The target is an HNHc domain containing protein.

Target sequence (residues cited without a prefix): MRKREKEYLSKVADIGCIICYRLGYAGTPAEIHHIRGLGLGMGVRNSHDNVIPLCPEHHRGTSAGYHGMGRKAWEKKHETTEQQLLEQVKEMLNDEEIESS

Starting antibody Fv (heavy chain H: and light chain L:, each numbered sequentially): VH: QVQLLESGGKLVKPGGSLRLSCAASGFTFSYREMIWIRQAPGKGLEWISYISPDGERIIYADSLMGRFTISRDNAKNSLYLQMNSLRTEDTAVYYCARNRFGGSRSRGTQGGFAHWGQGTLVTVSS VL: DIVMTQSPLSLPVTPGEPASISCRSSQSLLNSNGYNRLEWYLQKPGQSPQLLIYLASYRASGVPDRFSGSGSGTDFTLKISRVEAEDAGVYYCMQDLQFPLTFGGGTKVEIK

Backbone model:
């Protein structure tokens, strides 16, 4: 994996779980989730920009997790989409660079 | 560019009510948590309330004693503070603020408030 | 509640000279990830507060490098290496480790 790609994934992970953040709990430790709902298919596994951070509960949990519920039920429960969450992550990372420089 | 604009501050009598607004632009309002901070004339800064991006988690300073209500309308990019049973000690400039995103994995809030409105003055006097 | 205590309360400074402001917290501000949850703000006369330093030691965007933050745990310092006229105002420290968020009482920096 390229240095730039490792740095991007690290920045995404540093956000913490994006679902927890929306609920008011900033900084919950997160795993990297590769977006499936962009229509990119299985051949786009190298796109490191198409990732969002989810804690184990919201990523893999049975009652609130993406893999536990499936995408459609998960998006309904959390009242958002993978695409919207990706856009939020990217906007927040852009704000951090401006505010930190 | 990020802009926050408070409005609604005016002179009110003790026991009265007032609603403050904060109009947000230059960012996606629904993505960000918001706060109110106040400053009495000649005094320091006091945090008074917090609201999560989805509006479900709300926290107040104990000094408000249940008299104020924070809310948001994400469709209108607006934050509100409903103030009831106003007292002379509520006289202050009221600021809305947005946290900078901190790259920390902590349980705390973000790393400070990089964006503040200009403030709106509330005067509570008989 | 975490009590934030600043000193001095007032700091007259000659232009071009250094200035140093202390902030102490009633408990450690170090979070589980090793960051000190301490910010510094400057409020110039007639203006809204502006963020200078976040997480104890990182300068916010657009803040000159004459400003530096240091310290850890309960003892924090803001330094201005060479004070300029535009640095006059009230400096506040704030902790955001836990609710309620709390500010120091302020340090008024005056240019002599």

Every structure and outcome here is a model's prediction, not an experimental finding.

Step 1 mutates H:serine 52 to alanine, which should come out ahead of the starting design in predicted binding. Both side chains only graze Arg22, Leu23 and Gly24 from CDR-H2, so the hydroxyl appears dispensable. Elsewhere, H:Phe101 gains a backbone hydrogen bond to Asp95, but the local contacts do not explain the improvement. This variant becomes the parent, the best design so far, on which further mutations are made.

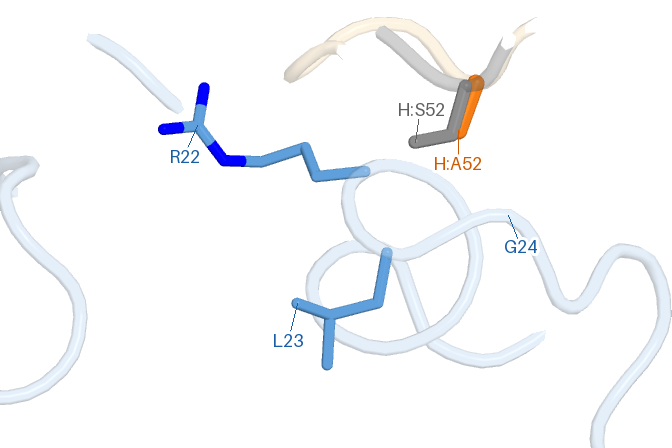
H:serine 52 to alanine, with the old side chain in gray, the new one in orange and target residues Arg22, Leu23 and Gly24 in blue. Each close-up shows one of several predicted models, with close polar atoms joined by dashes; a bond that most other predictions lack is treated as absent in the text.

Step 2 combines H:alanine 52 to serine with H:serine 104 to valine, and predicted binding is far worse than the parent's. The model cannot place the antibody with confidence. H:Ser104 in CDR-H3 has no steady target contact in the parent, so no lost bond explains this. Since the starting design docks with H:Ser52, the valine is the likelier cause, though it is not tested alone.

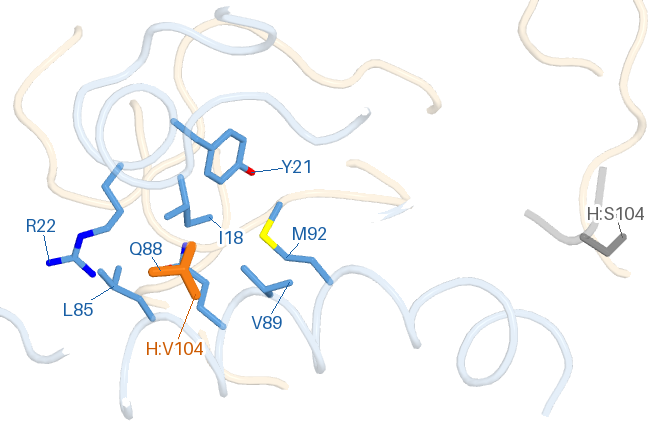
H:serine 104 to valine, overlaid on the parent's pose, with target residues including Ile18, Tyr21, Gln88 and Met92.

Carrying H:arginine 57 to tyrosine and H:glycine 108 to proline, the step 3 design is predicted to be a far weaker binder than the parent. In the parent, H:Arg57 hydrogen bonds to the Gly24 backbone and lies against Gly24 and Tyr25, while H:Gly108 brushes Asp14. The variant has no reliable pose. Tyrosine may fail to reproduce the arginine's hold on this target loop, and proline may distort CDR-H3, but the two effects cannot be separated.

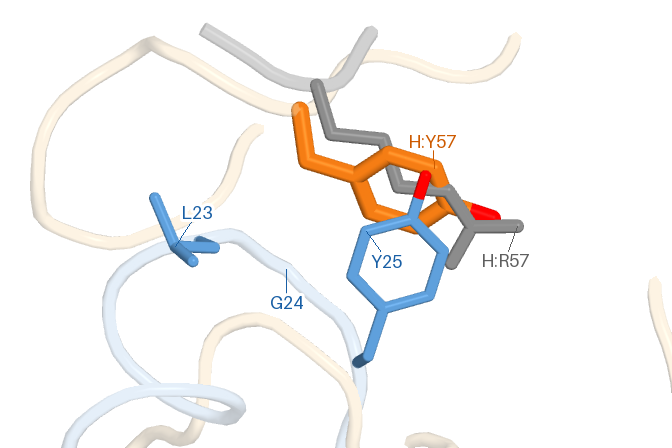
H:arginine 57 to tyrosine, overlaid on the parent's pose beside Leu23, Gly24 and Tyr25.

The step 4 variant, H:tyrosine 31 to threonine with H:arginine 107 to asparagine, is expected to bind far worse. H:Tyr31 in CDR-H1 rests against the helical residues Gln88 and Glu91 and makes a backbone hydrogen bond to Gln88, whereas H:Arg107 only skims Asp14. No convincing complex emerges afterward. Losing the broad ring could matter, as could losing a positive charge near an acidic surface.

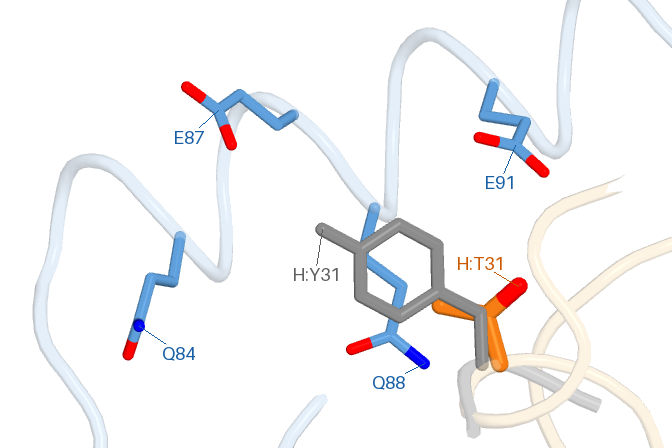
H:tyrosine 31 to threonine, overlaid on the parent's pose beside Gln84, Glu87, Gln88 and Glu91.

In step 5, modelled binding after H:glycine 102 to arginine moves sharply upward. The glycine lightly touches Glu96, and the arginine holds no steady contact at all. The pose shifts, however: H:Arg98 gains a salt bridge to Glu99, and H:Arg100 settles against Glu99 and hydrogen bonds to its backbone, while H:Phe101 loses its bond to Asp95. The benefit therefore seems indirect, perhaps from a less flexible CDR-H3 or from added positive charge near the target's acidic C-terminal stretch. This variant is the new parent.

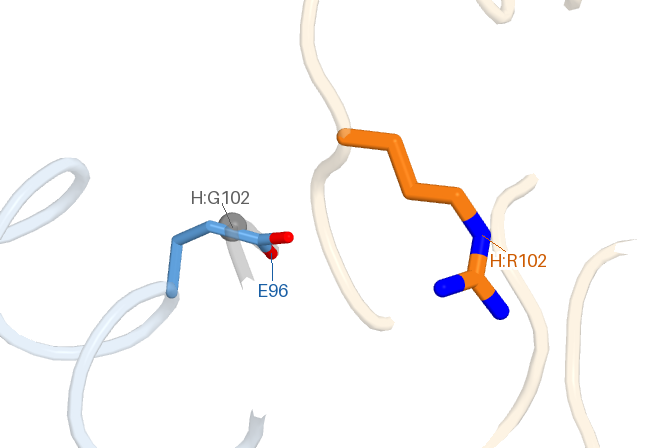
H:glycine 102 to arginine near Glu96, with the earlier antibody overlaid on the new pose.

Step 6 tests H:glycine 103 to isoleucine, which by prediction should fall far behind the parent. H:Gly103 makes only glancing contact with Asp14 and Ile15, yet with isoleucine the model finds no dependable pose. A bulky, branched side chain may not fit here, or the loop may need backbone angles that glycine adopts most easily.

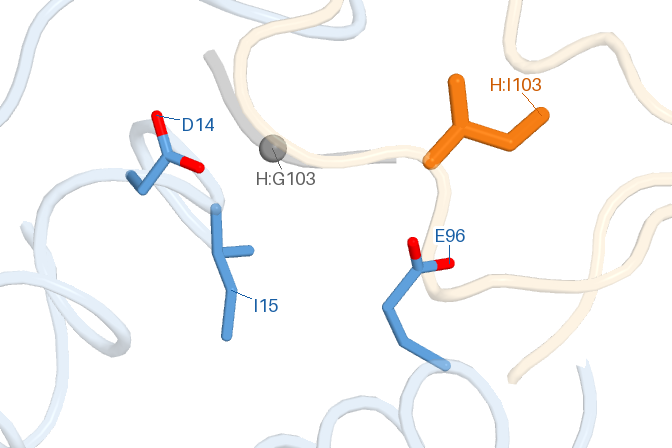
H:glycine 103 to isoleucine, overlaid on the parent's pose beside Asp14, Ile15 and Glu96.

In step 7, computed binding after L:serine 61 to histidine is worse than the parent's. This CDR-L2 serine hydrogen bonds to the Ile98 backbone, pairs backbone to backbone with Glu99 and lies against it. Histidine keeps only the packing, and H:Arg100 also loses its packing and backbone bond with Glu99. The larger ring plausibly displaces the target's tail from both chains.

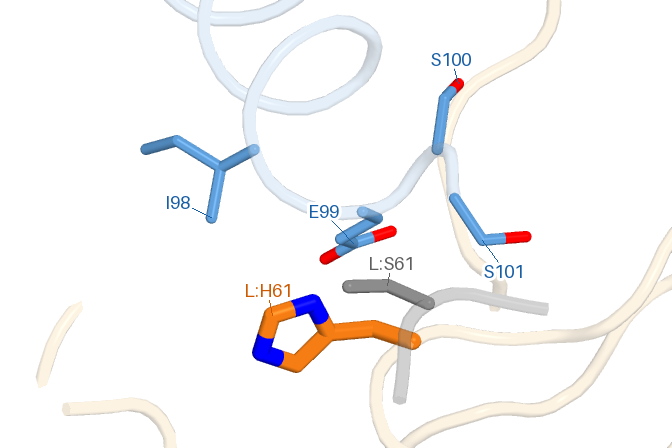
L:serine 61 to histidine, with Ile98, Glu99, Ser100 and Ser101 of the target.

With H:tyrosine 50 to asparagine and H:threonine 109 to isoleucine, the step 8 design is modelled as a much weaker binder than the parent. H:Tyr50 scarcely reaches Gly24 and H:Thr109 has no lasting target contact, so the contacts do not explain why the pose becomes uncertain. Either residue might help to shape the binding loops.

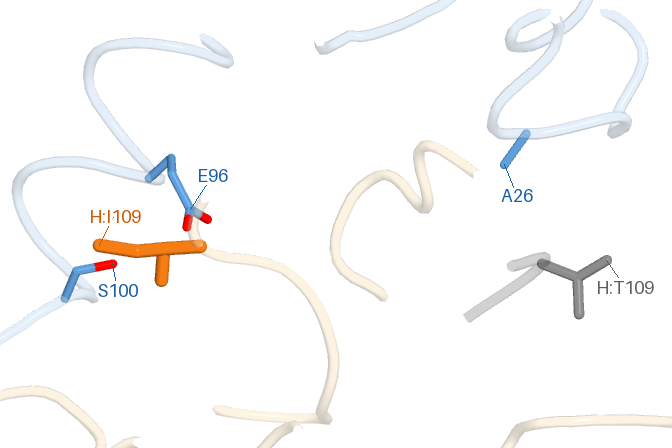
H:threonine 109 to isoleucine, overlaid on the parent's pose with Ala26, Glu96 and Ser100.

The step 9 variant, H:arginine 57 to phenylalanine, binds far worse in the model. It has no trustworthy pose. Phenylalanine could in principle pack against Gly24 and Tyr25, but its side chain cannot donate the arginine's hydrogen bond to the Gly24 backbone. Together with step 3, this suggests that the site prefers a long, flexible, charged donor to an aromatic ring.

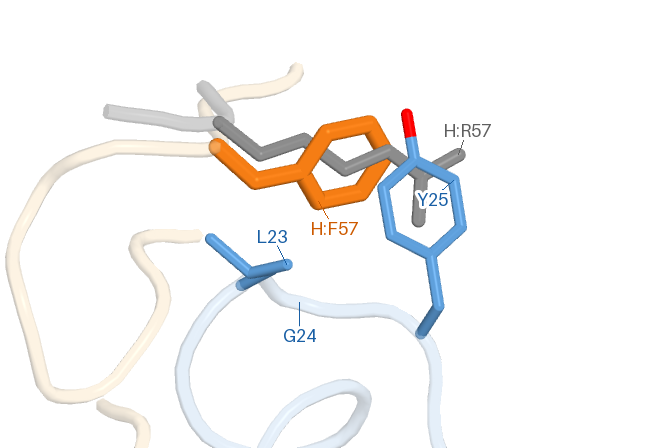
H:arginine 57 to phenylalanine, overlaid on the parent's pose beside Leu23, Gly24 and Tyr25.

In step 10, predicted binding after H:tyrosine 31 to aspartate moves steeply downward. In this parent the tyrosine spans Glu87, Gln88 and Glu91, and with aspartate the antibody cannot be placed reliably. The likely reason is that a short acid gives up the ring's packing while bringing negative charge toward two glutamates.

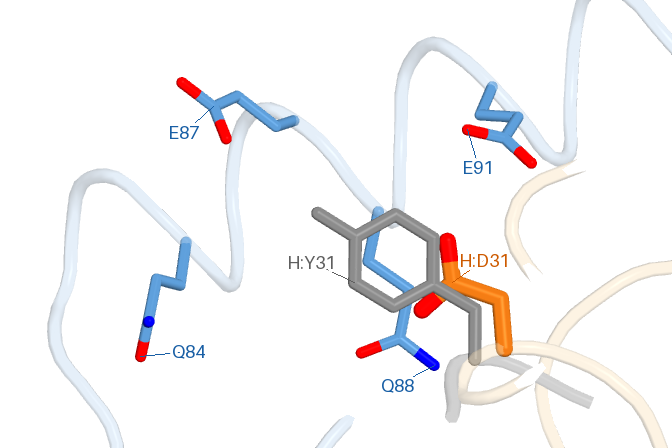
H:tyrosine 31 to aspartate, overlaid on the parent's pose beside Gln84, Glu87, Gln88 and Glu91.

Step 11 tests H:proline 53 to tyrosine, which is expected to come out far behind the parent. The proline sits against Tyr21 and Arg22, at the end of a target helix, and the variant yields no settled complex. A compact, rigid ring probably suits this spot and fixes the CDR-H2 turn, whereas tyrosine needs much more room.

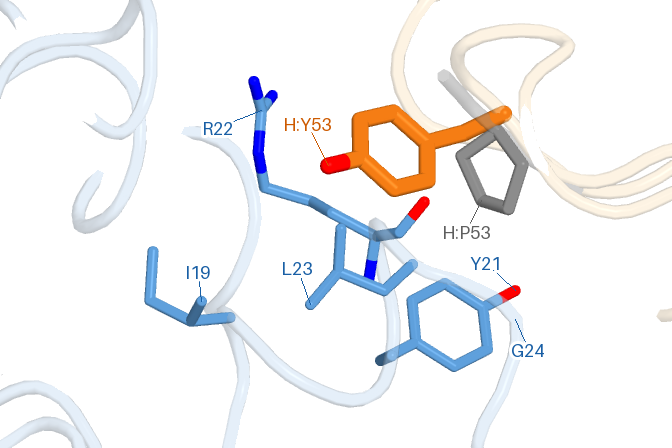
H:proline 53 to tyrosine, overlaid on the parent's pose with target residues including Tyr21, Arg22 and Leu23.

Step 12 pairs H:arginine 100 to glycine with H:glycine 103 to asparagine, and computed binding is far worse than the parent's. H:Arg100 holds Glu99 through a salt bridge, packing and a bond to its backbone, and it also hydrogen bonds to Ser100. In the shifted pose, H:Gly100 merely grazes Asp95, and H:Asn103 brushes Glu96 instead of Asp14 and Ile15. H:Arg98 and H:His115 lose their bonds to Glu99, and H:Ser104 loses a backbone bond to Asp14. Removing the arginine is a plausible cause, but step 6 shows that replacing H:Gly103 can be costly by itself.

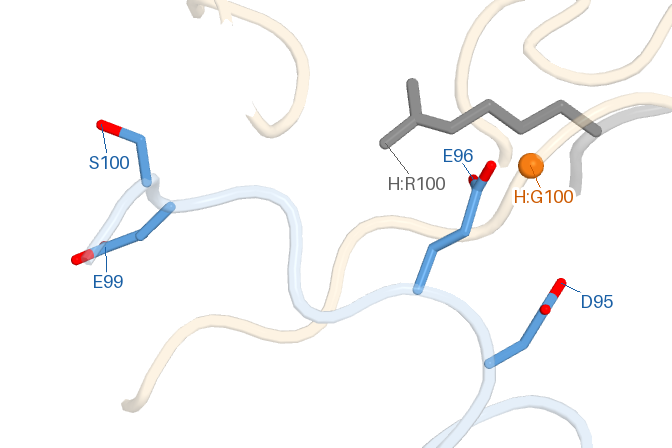
H:arginine 100 to glycine, with Asp95, Glu96, Glu99 and Ser100 of the target.

Carrying H:aspartate 54 to threonine and H:serine 106 to glycine, the step 13 design is predicted to be a stronger binder than the parent. Threonine keeps the aspartate's backbone-to-backbone bond with Arg22, adds another hydrogen bond to that backbone and packs against Arg22, while H:Glu56 takes over the contact with Leu23. Neither residue at H:106 touches the target steadily. The gain comes despite the loss of the H:Arg98 salt bridge to Glu99 and of H:Arg100's bonds to the Glu99 backbone and Ser100. A hydroxyl can donate to a backbone carbonyl where a carboxylate cannot, which may help, but neither mutation is tested alone. Both pass into the new parent.

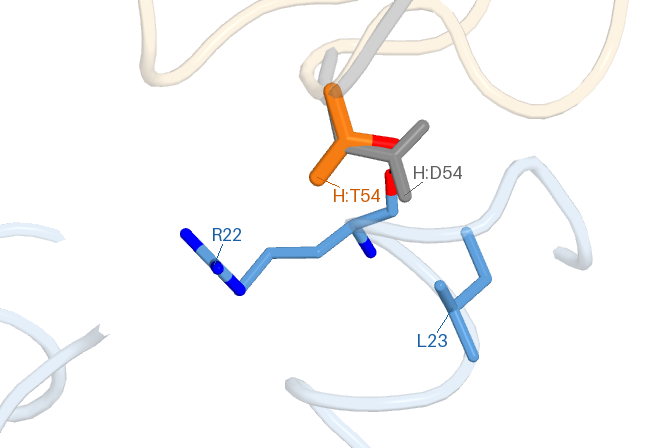
H:aspartate 54 to threonine, with Arg22 and Leu23 of the target.

The step 14 variant, H:serine 104 to aspartate, is modelled to bind about as well as the parent. Serine lies against Asp14 and shares a backbone hydrogen bond with it, while aspartate keeps only a faint contact. That interaction apparently contributes little, or its loss is offset in a way the contacts do not show. The parent keeps its serine.

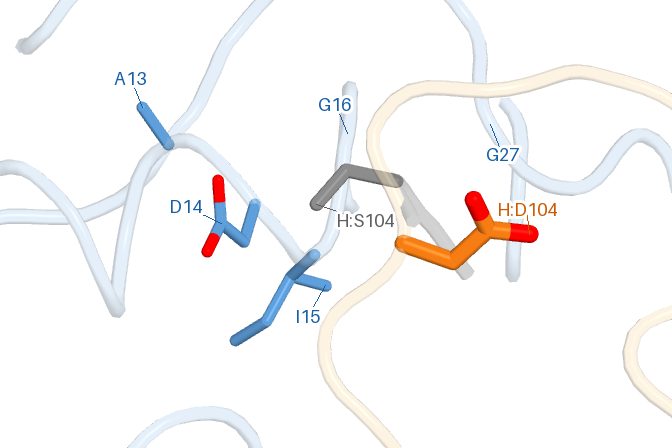
H:serine 104 to aspartate, with target residues including Ala13, Asp14 and Ile15.

In step 15, computed binding after H:arginine 32 to glutamate moves far downward. The arginine links two target helices, hydrogen bonding to Tyr21 and forming a salt bridge with Asp95. Glutamate makes neither bond and puts a like charge beside Asp95, and H:Thr28 loses its backbone bond to Glu91. Repulsion probably loosens CDR-H1 beyond the mutated position.

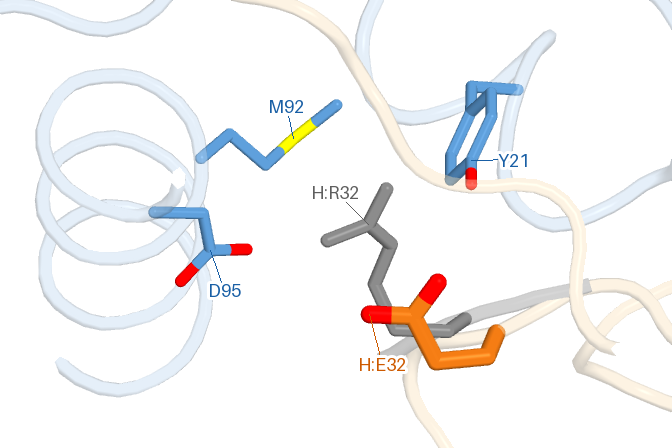
H:arginine 32 to glutamate, with Tyr21, Met92 and Asp95 of the target.

Step 16 tests H:tyrosine 31 to aspartate on the current parent, and it should come out far behind in predicted binding. This time a pose is available: aspartate keeps the backbone bond and packing with Gln88 and gains a salt bridge to Arg22. However, it loses the tyrosine's hydrogen bond to Glu87 and its packing against Glu87 and Glu91, and its charge sits close to Glu91. The new salt bridge seems too little to compensate.

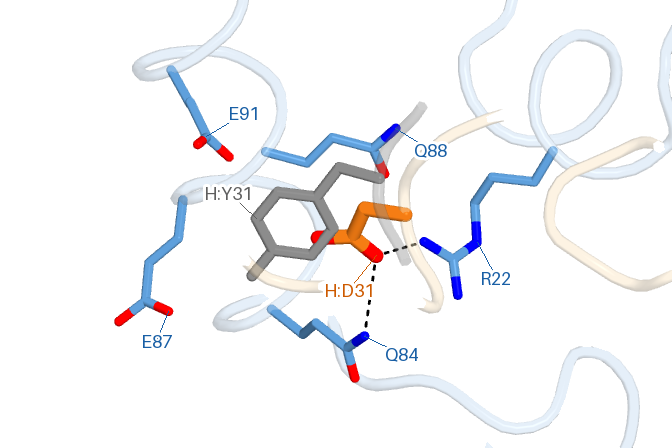
H:tyrosine 31 to aspartate, with Arg22, Gln84, Glu87, Gln88 and Glu91 of the target.

The best design overall comes from step 13 and carries H:serine 52 to alanine, H:aspartate 54 to threonine, H:glycine 102 to arginine and H:serine 106 to glycine. Its predicted binding is far better than the starting design's, and its interface is modelled with confidence.

Final sequence: VH: QVQLLESGGKLVKPGGSLRLSCAASGFTFSYREMIWIRQAPGKGLEWISYIAPTGERIIYADSLMGRFTISRDNAKNSLYLQMNSLRTEDTAVYYCARNRFRGSRGRGTQGGFAHWGQGTLVTVSS VL: DIVMTQSPLSLPVTPGEPASISCRSSQSLLNSNGYNRLEWYLQKPGQSPQLLIYLASYRASGVPDRFSGSGSGTDFTLKISRVEAEDAGVYYCMQDLQFPLTFGGGTKVEIK

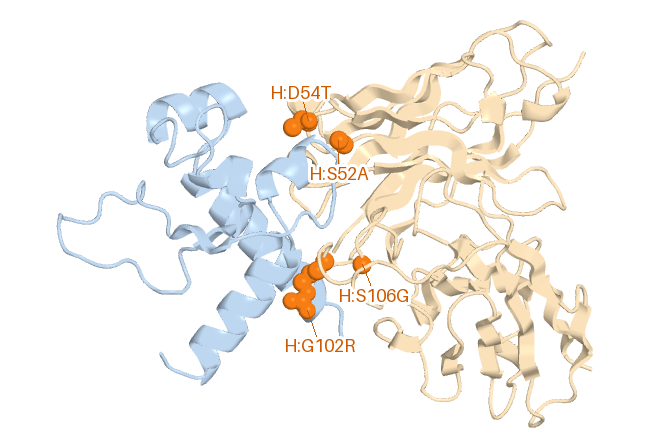
The whole final complex, with the target in pale blue, the antibody in pale orange and the side chains that differ from the start as orange spheres.

The predictions favor a binder that meets the target's acidic C-terminal helix and tail with positive charge. H:Arg32 and H:Arg98 pair with Asp95, H:Arg100 pairs with Glu99, and arginine at H:102 helps without a steady contact. Along the same helix, H:Thr28 hydrogen bonds to Glu91 and the ring of H:Tyr31 covers Glu87, Gln88 and Glu91. At the tail, a small polar serine at L:61 is preferred to histidine.

Against Tyr21 to Tyr25, the predictions favor compact residues and donors to the target's backbone: alanine at H:52, proline at H:53, arginine at H:57 and, in company with H:Gly106, threonine at H:54. They disfavor acids at H:31 and H:32, aromatic rings at H:53 and H:57, and bulk in place of H:Gly103. Acid is tolerated at H:104, so the cost of a negative charge appears to depend on where it sits and what it replaces.